# Side-chain swaps in a minibinder against a pyridoxamine 5'-phosphate oxidase family protein

Our target is a pyridoxamine 5'-phosphate oxidase family protein from Actinomycetes.

Here is its sequence: MIVVAVTFPARERSVAPMLDPFGLEVLGREQCLELLATAGIGRVVFTTRGLPAVQPVRFVLADDAVNFGAPAASPLFAAAHDGVVAFEADAFAPDLGSGWWVTVLGRARATRERARAWPASTADDRWIRIPLEVVSGRRLVG

And here is the minibinder we start from: SPLREMLKEAIRIAKELSKDDPQAKIVYEFLKKVSDEVGDEDLPVYGPIIMELRADLIQKLKERNS

The predicted pose of the binder on its target:
């Protein structure tokens, strides 16, 4: 039984997480990966011909990487041959009182080694992997 | 622009850390590409990423120097 925390004020229970300058909890790598595993849609942020692009993708975490498909003729697939890209996923509660945001940076690589069955995949799709090289995350503490 | 200055600072820190930190090298490569390719009008698209990575880099530098 029981209840030790009840005897101490909330101030003592605020001994806590590292916060960034905006008051968000800074998450460790393992926690970020656990959260990413709960999401199915994220977005790739990259530059094409000097302009930023943000491309939503359905993704899976596998083989220590973010995995998704893209048409071979797409700017997203081209970015997979041109260095490091960013990938982001997030989720927030409806009242916006809690939620999380994770960013991954990695040198993207195109691959044909694995073609998972996507309901909408076509013969022109290629797999892209973003290795989990840099994983950074924040949580809104509710 | 203030965001451009934050980007420049983040690049400087990432470059220093990259001498012996492979993750900082990845951050450096990403931020350098943004800096070289993206003009000030479009830089705000990267604003949240730049600010988050800058904060992480500052913390890593602080931890290395402890």
């Amino acid at each position: 039984m029981i209840v030790v925390a009840v005897t101490f004020p909330a101030r003592e229970r605020s001994v806590a997480p590292m916060l960034d300058p905006f008051g968000l909890e800074v998450l460790g790598r393992e926690q970020c990966l656990e959260l990413l595993a709960t999401a199915g849609i994220g977005r790739v942020v990259f530059t094409t011909r000097g302009l930023p692009a943000v491309q939503p993708v359905r993704f899976v975490l596998a083989d220590d990487a973010v995995n998704f498909g893209a048409p071979a003729a797409s700017p997203l697939f081209a970015a997979a041959h041109d260095g490091v890209v960013a990938f982001e996923a997030d989720a927030f509660a409806p009242d916006l009182g809690s939620g999380w945001w994770v960013t991954v940076l990695g040198r993207a690589r195109a691959t044909r080694e694995r073609a998972r069955a996507w309901p909408a995949s076509t013969a022109d799709d290629r797999w892209i992997r973003i290795p989990l090289e840099v994983v950074s995350g924040r949580r809104l503490v509710g | 622009s203030p965001l451009r200055e934050m980007l420049k600072e983040a690049i400087r820190i990432a470059k220093e850390l990259s001498k012996d930190d492979p993750q900082a090298k990845i951050v450096y490569e990403f931020l350098k590409k943004v800096s070289d390719e993206v003009g000030d009008e479009d830089l705000p698209v990267y604003g949240p990423i730049i600010m988050e990575l800058r904060a992480d880099l500052i913390q890593k530098l602080k931890e290395r120097n402890s």

Every structure we discuss is computed, so take each effect on binding as a prediction, not a measurement.

## 1. Leu53 to Ile

Let's begin on the binder's third helix, where Leu53 rests against the target's Leu105, and swap it to Ile. The prediction is that this makes the binder bind far worse, so the starting design remains our running best.

Ile53 still meets Leu105, but binder Glu52 loses its hydrogen bond to target Ser136. Isoleucine branches closer to the backbone, which may shift the local fit.

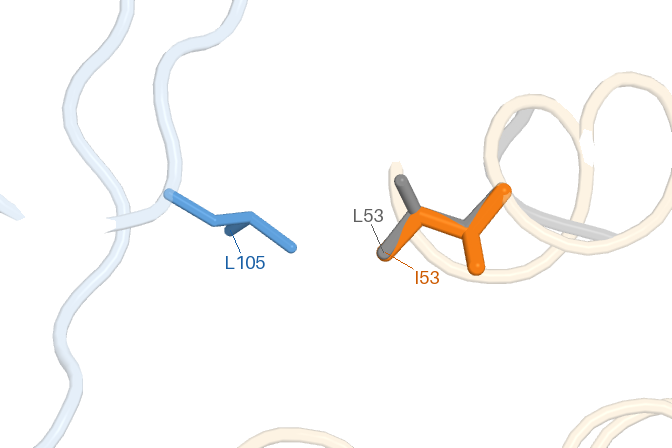
Leu53 to Ile beside target Leu105, with the old side chain gray, the new one orange and the target's residues blue. In every panel, a dashed line is a polar contact in that particular model; only those that persist from model to model count as bonds in the text.

## 2. Glu52 to Tyr

Next door, binder Glu52 hydrogen-bonds to target Thr103 and Ser136 and forms a salt bridge with Arg138. The Tyr variant is predicted to engage the target less strongly than the running best, and we keep Glu.

The ring lies against target Leu24, Trp101 and Arg138, and a backbone hydrogen bond to Arg138 survives. Apparently that packing cannot repay the loss of the carboxylate's polar network.

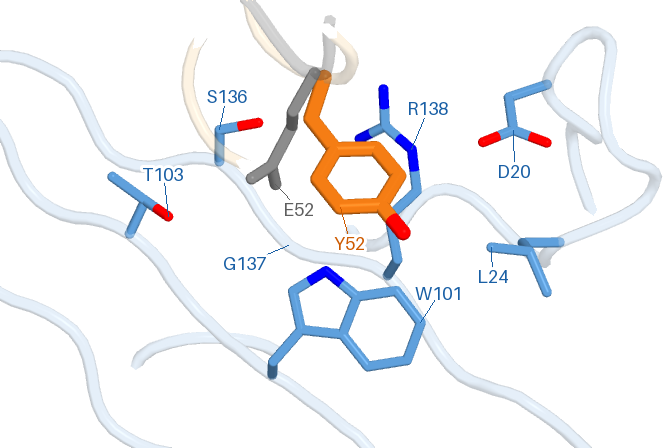
Glu52 to Tyr, with target residues including Leu24, Trp101, Thr103, Ser136 and Arg138.

## 3. Gln23 to Ile

Over on the second helix, binder Gln23 hydrogen-bonds to the backbone of target Glu133 and touches Val134. Compared with the running best, the binder carrying Ile here shows a large loss of predicted affinity.

This mutant cannot be placed on the target with confidence, so we have no new contacts to read. Isoleucine's side chain cannot form that hydrogen bond, which is a plausible cause.

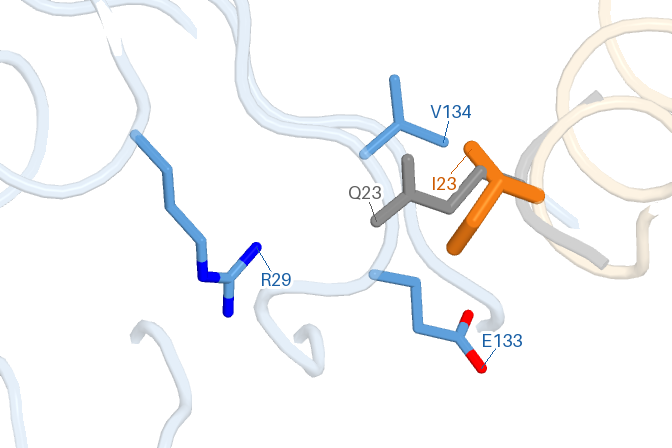
Gln23 to Ile, with target Arg29, Glu133 and Val134.

## 4. Met51 to His

Met51, on the binder's third helix, leans on Phe22 in a target loop. Swapping it to His is expected to make binding far worse.

His51 still touches Phe22, while the hydrogen bond to target Thr47 passes from binder Tyr46 to Glu37. A flexible, greasy methionine probably suits the phenyl ring better than polar histidine does.

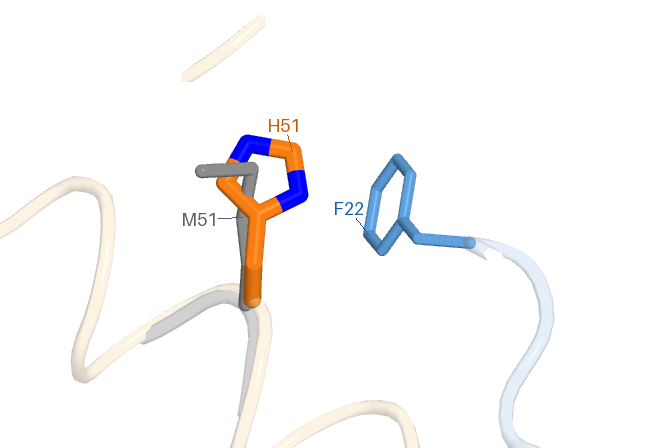
Met51 to His beside target Phe22.

## 5. Glu29 to Phe

Now take Glu29, on the binder's second helix, which forms a salt bridge with target Arg107. As modelled, the Phe variant engages the target far less strongly than the running best.

No reliable bound arrangement emerges. The likely trouble is that we have traded the arginine's charge partner for a bulky, neutral ring.

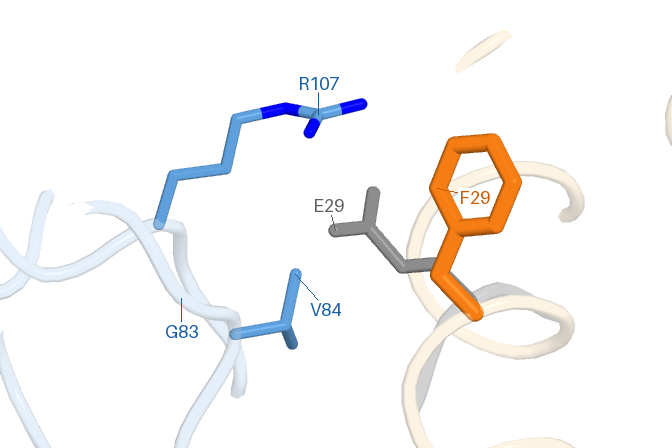
Glu29 to Phe, with target Gly83, Val84 and Arg107.

## 6. Glu37 to Gln

Further along that helix, binder Glu37 touches target Thr47 and sits near another negative charge, target Asp82. Next to the running best, the binder carrying neutral Gln shows a large drop in computed affinity.

Gln37 hydrogen-bonds to Thr47, and binder Tyr46 gives up its own bond to that side chain. Binder Lys33 gains a hydrogen bond to the backbone of target Val84 but loses its salt bridge with Asp82. Perhaps Glu37 helps position its neighbours, and that outweighs any repulsion.

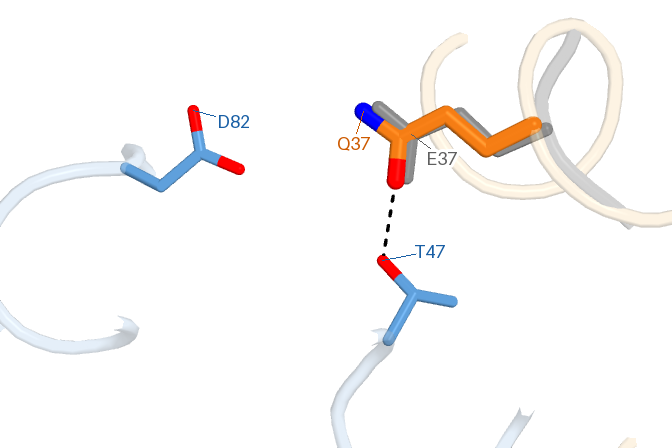
Glu37 to Gln, with target Thr47 and Asp82.

## 7. Ile49 to His

Ile49, on the binder's third helix, sits against target Val45 and Glu88. Putting His here is predicted to make the design bind worse.

His49 keeps the Val45 contact and hydrogen-bonds to Glu88. But binder Glu52 trades its hydrogen bonds to target Thr103 and Ser136, and its Arg138 salt bridge, for a hydrogen bond to Trp101. The new bonds seem to cost more than they bring.

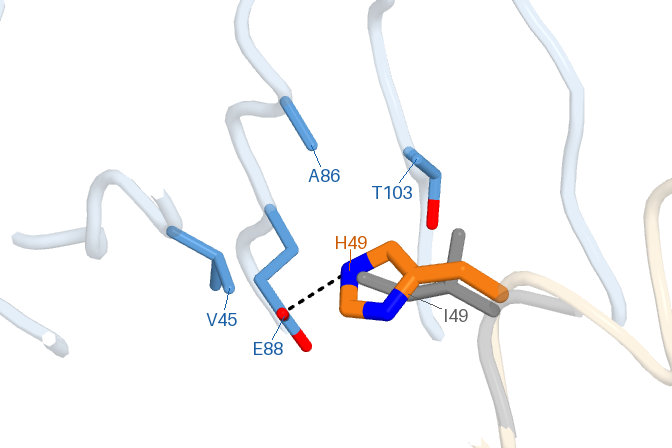
Ile49 to His, with target Val45, Ala86, Glu88 and Thr103.

## 8. Tyr46 to Trp

One turn back, binder Tyr46 nestles against target Val45 and Pro52, hydrogen-bonding to the target's Thr47 and the backbone of its Phe46. The Trp variant is expected to engage the target much less strongly than the running best.

Its position on the target is uncertain, so we can only infer that the larger ring system fits this space poorly.

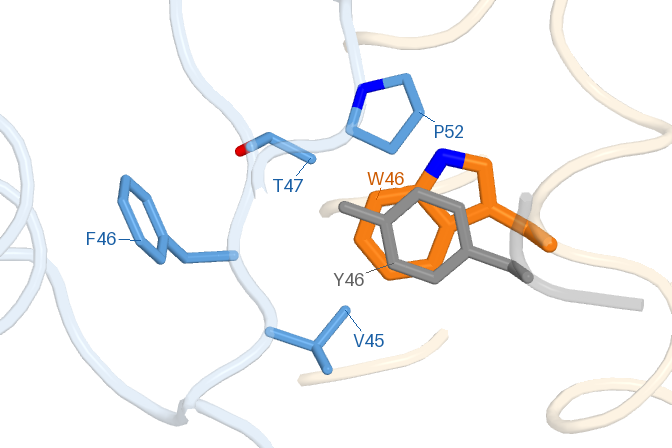
Tyr46 to Trp, with target Val45, Phe46, Thr47 and Pro52.

## 9. Phe30 to Ser

Phe30 reaches from the binder's second helix across target Val84, Val85, Ala86 and Leu105. Against the running best, the binder carrying Ser shows a steep loss of predicted affinity.

We get no trustworthy docked structure. A small, polar serine presumably leaves that hydrophobic stretch of sheet uncovered. None of the swaps so far is carried forward.

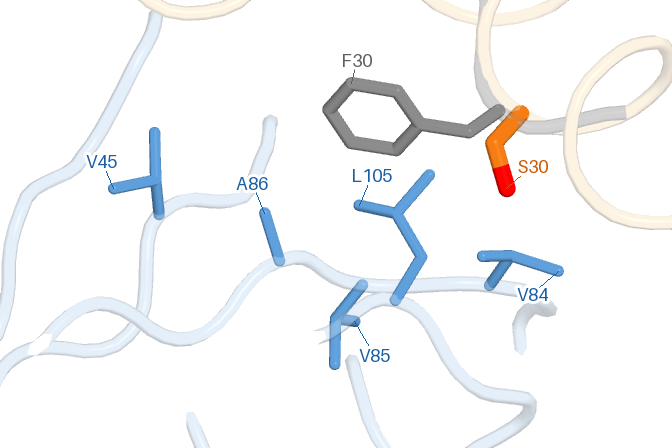
Phe30 to Ser, with the mutant laid onto the earlier design's pose beside target Val45, Val84, Val85, Ala86 and Leu105.

## 10. Gln59 to Leu

Late in the third helix, binder Gln59 contacts Met18 in a target loop. The swap to Leu is predicted to make the design bind better, and this mutant becomes the running best.

Yet Leu59 only grazes target Met18 and Val26, and binder Glu52 loses its packing and salt bridge with target Arg138. A nonpolar residue may suit those greasy neighbours, but the contacts don't really explain the gain.

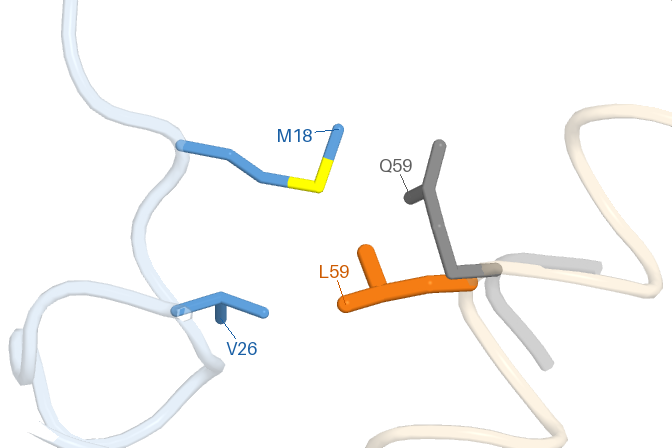
Gln59 to Leu, with target Met18 and Val26.

## 11. Asp42 to Leu

With Leu59 in place, we turn to binder Asp42, which touches target Pro52 from early in the third helix. The Leu variant is predicted to engage the target about as strongly as the running best, so Asp stays.

Leu42 touches the same proline, suggesting that this contact doesn't depend on charge.

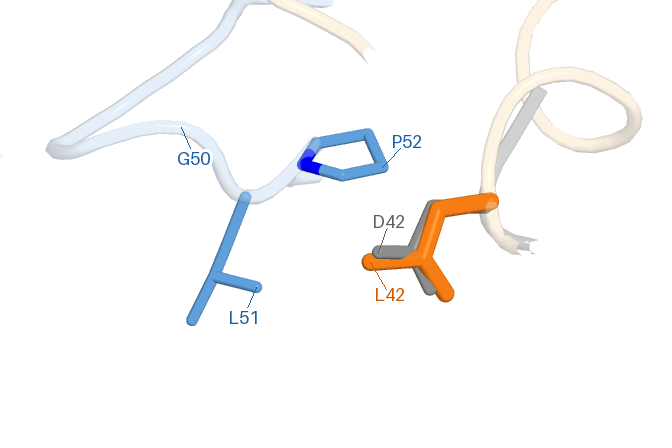
Asp42 to Leu, with target Gly50, Leu51 and Pro52.

## 12. Glu37 to Val

We return to binder Glu37, lying against target Thr47, and try Val. In comparison to the running best, this mutant shows a loss of modelled affinity.

Val37 keeps the Thr47 contact. Elsewhere, binder Ile26 leaves target Arg107, while gains include binder Glu52's salt bridge with target Arg138. These mixed changes give no clear explanation, though valine's poor fit in helices may contribute.

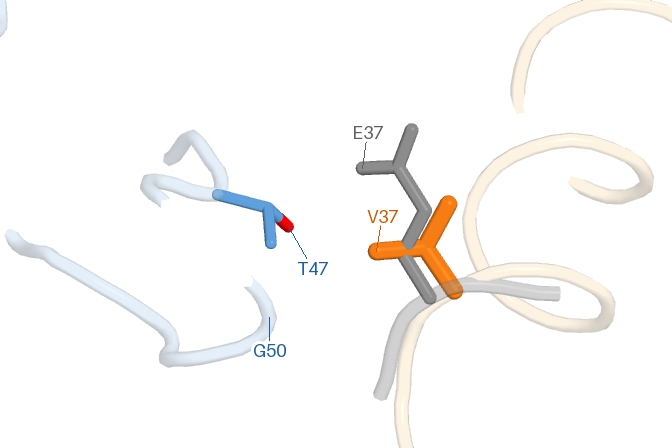
Glu37 to Val, with target Thr47 and Gly50.

## 13. Met51 to Lys

Here we swap binder Met51, the partner of target Phe22, to Lys. The prediction is that it binds worse than the running best.

Lys51 finds no lasting contact with the target, and binder Ile26 slips off target Arg107. Taken with the histidine mutant, this suggests that Phe22 prefers a nonpolar neighbour.

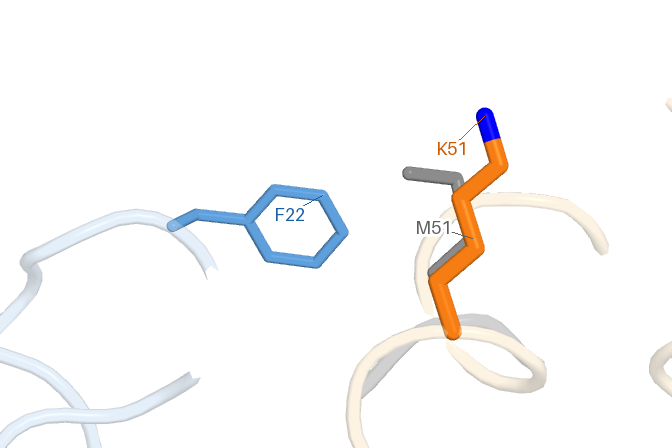
Met51 to Lys beside target Phe22.

## 14. Asp42 to Tyr

What about an aromatic ring where binder Asp42 meets target Pro52? The Tyr variant is computed to engage the target about as strongly as the running best, and we don't adopt it.

Tyr42 reaches target Leu51 as well as Pro52. With three quite different side chains faring alike, this looks like a tolerant position where extra contact buys little.

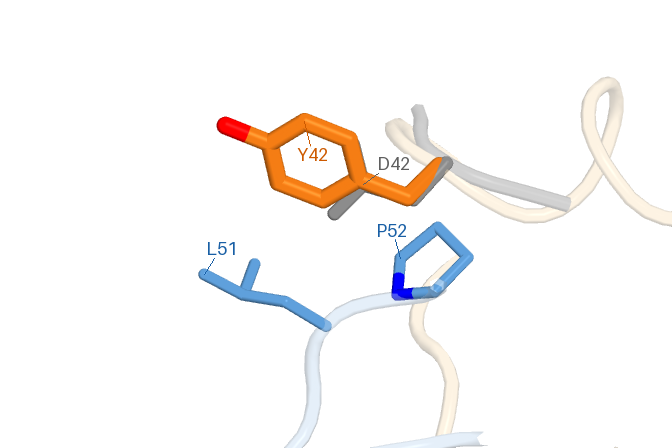
Asp42 to Tyr, with target Leu51 and Pro52.

## 15. Val45 to Trp

The binder's own Val45, on the third helix, also rests on target Pro52. Compared with the running best, the binder carrying Trp shows essentially no change in predicted affinity, so Val stays.

Trp45 holds no consistent target contact, and hydrogen bonding to target Thr47 shifts from binder Tyr46 to Glu37. The valine's contact is probably dispensable.

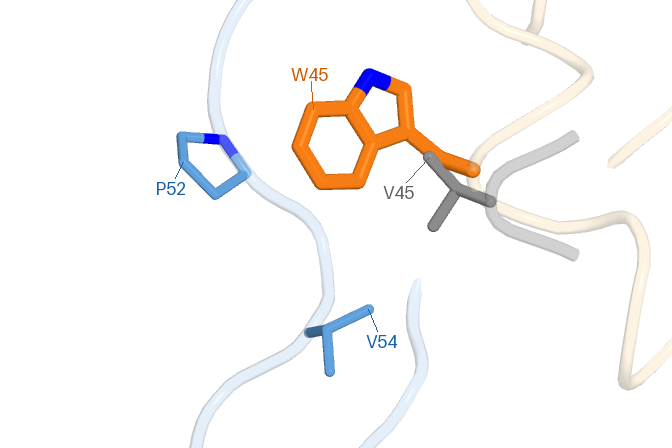
Binder Val45 to Trp, with target Pro52 and Val54.

## 16. Leu59 to Lys

Binder Leu59, you'll recall, just brushes target Met18 and Val26. Swapping it to Lys is expected to make binding far worse than in the running best.

Lys59 does lie against Met18, and binder Glu52 regains its salt bridge, but binder Ile26 leaves target Arg107 and the contacts around target Thr47 rearrange. A charge beside nonpolar residues may be costly, which would fit the order we see: Leu ahead of both Gln and Lys.

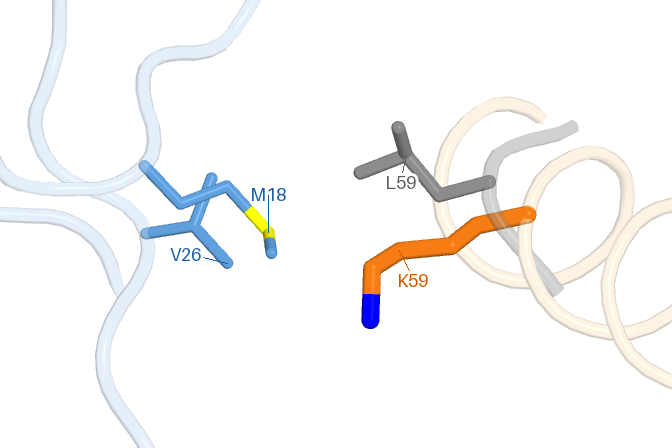
Leu59 to Lys, with target Met18 and Val26.

## 17. Glu29 to Val

Back on the second helix, we swap binder Glu29, the salt-bridge partner of target Arg107, to Val. This variant is predicted to engage the target far less strongly than the running best.

Val29 touches target Val84 instead, and binder Lys33 loses its hydrogen bond to the backbone of target Asp82. Both a large and a small hydrophobic residue fare badly here, which points to the charge pair as what matters.

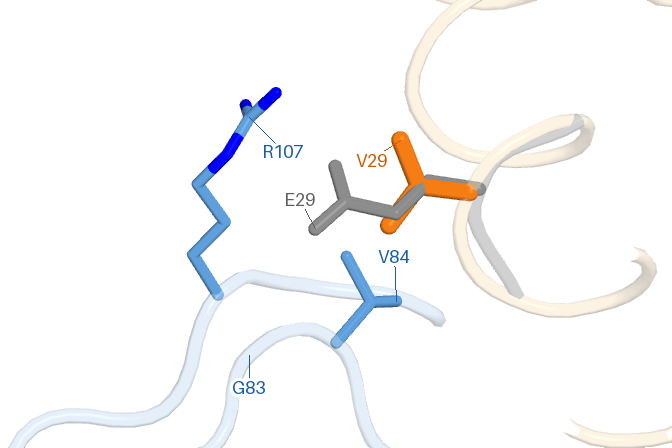
Glu29 to Val, with target Gly83, Val84 and Arg107.

## 18. Tyr46 to Phe

In the running best, binder Tyr46 touches target Val45 and Pro52 and hydrogen-bonds to the target's Thr47 side chain and the backbone of its Phe46 and Thr47. Swapping to Phe removes only the hydroxyl. This mutant shows a gain in predicted affinity and becomes the running best.

The ring now sits against target Val45, Phe46, Thr47 and Pro52, while binder Glu37 takes up a hydrogen bond to Thr47. Burying a hydroxyl means stripping away its water, and perhaps its bonds never repay that cost. Given the tryptophan result, a plain, single ring seems to fit best.

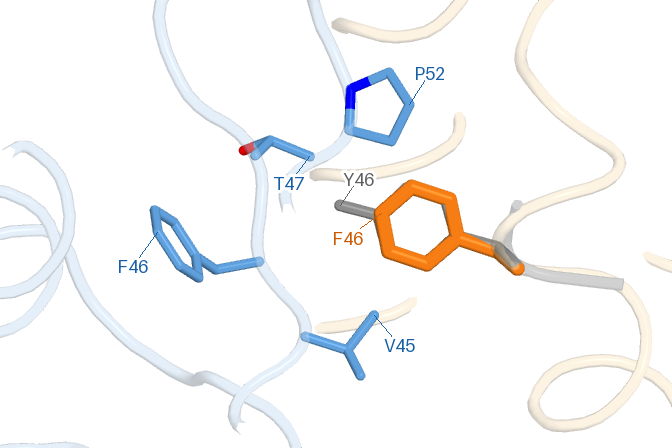
Binder Tyr46 to Phe, with target Val45, Phe46, Thr47 and Pro52.

## What this target wants from a binder

Our best design overall carries Gln59 to Leu and Tyr46 to Phe, and it is predicted to bind far better than the start, with a confidently modelled interface.

Here is its sequence: SPLREMLKEAIRIAKELSKDDPQAKIVYEFLKKVSDEVGDEDLPVFGPIIMELRADLILKLKERNS

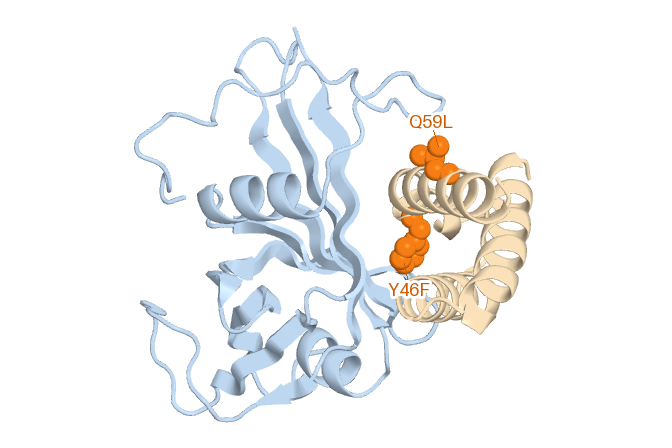
The whole final complex, with the target pale blue, the binder pale orange and the swapped side chains, Phe46 and Leu59, as orange spheres.

So what should you take away? The predictions favor two helices laying a hydrophobic centre across the target's strands. On the binder, that means Phe30 and Leu53 at target Leu105, and Phe46 and Ile49 at target Val45. Toward the target's loops, they favor nonpolar side chains at binder positions 51 and 59, although Leu59 makes little direct contact.

Around that centre, they favor specific polar partners: binder Gln23 for the backbone of target Glu133, Glu29 for target Arg107, Glu37 for target Thr47, and Glu52 for target Thr103, Ser136 and Arg138. Binder Lys33 and Asp56 also form salt bridges, but no swap tests them. Binder positions 42 and 45 accept the larger residues tried, with no predicted benefit.

What the predictions tell us to avoid is replacing those polar partners with greasy residues, neutralizing Glu37, or putting polar side chains at binder positions 30, 49, 51 and 59. Shape matters too: they disfavor Ile at 53 and Trp at 46, however conservative those swaps may look.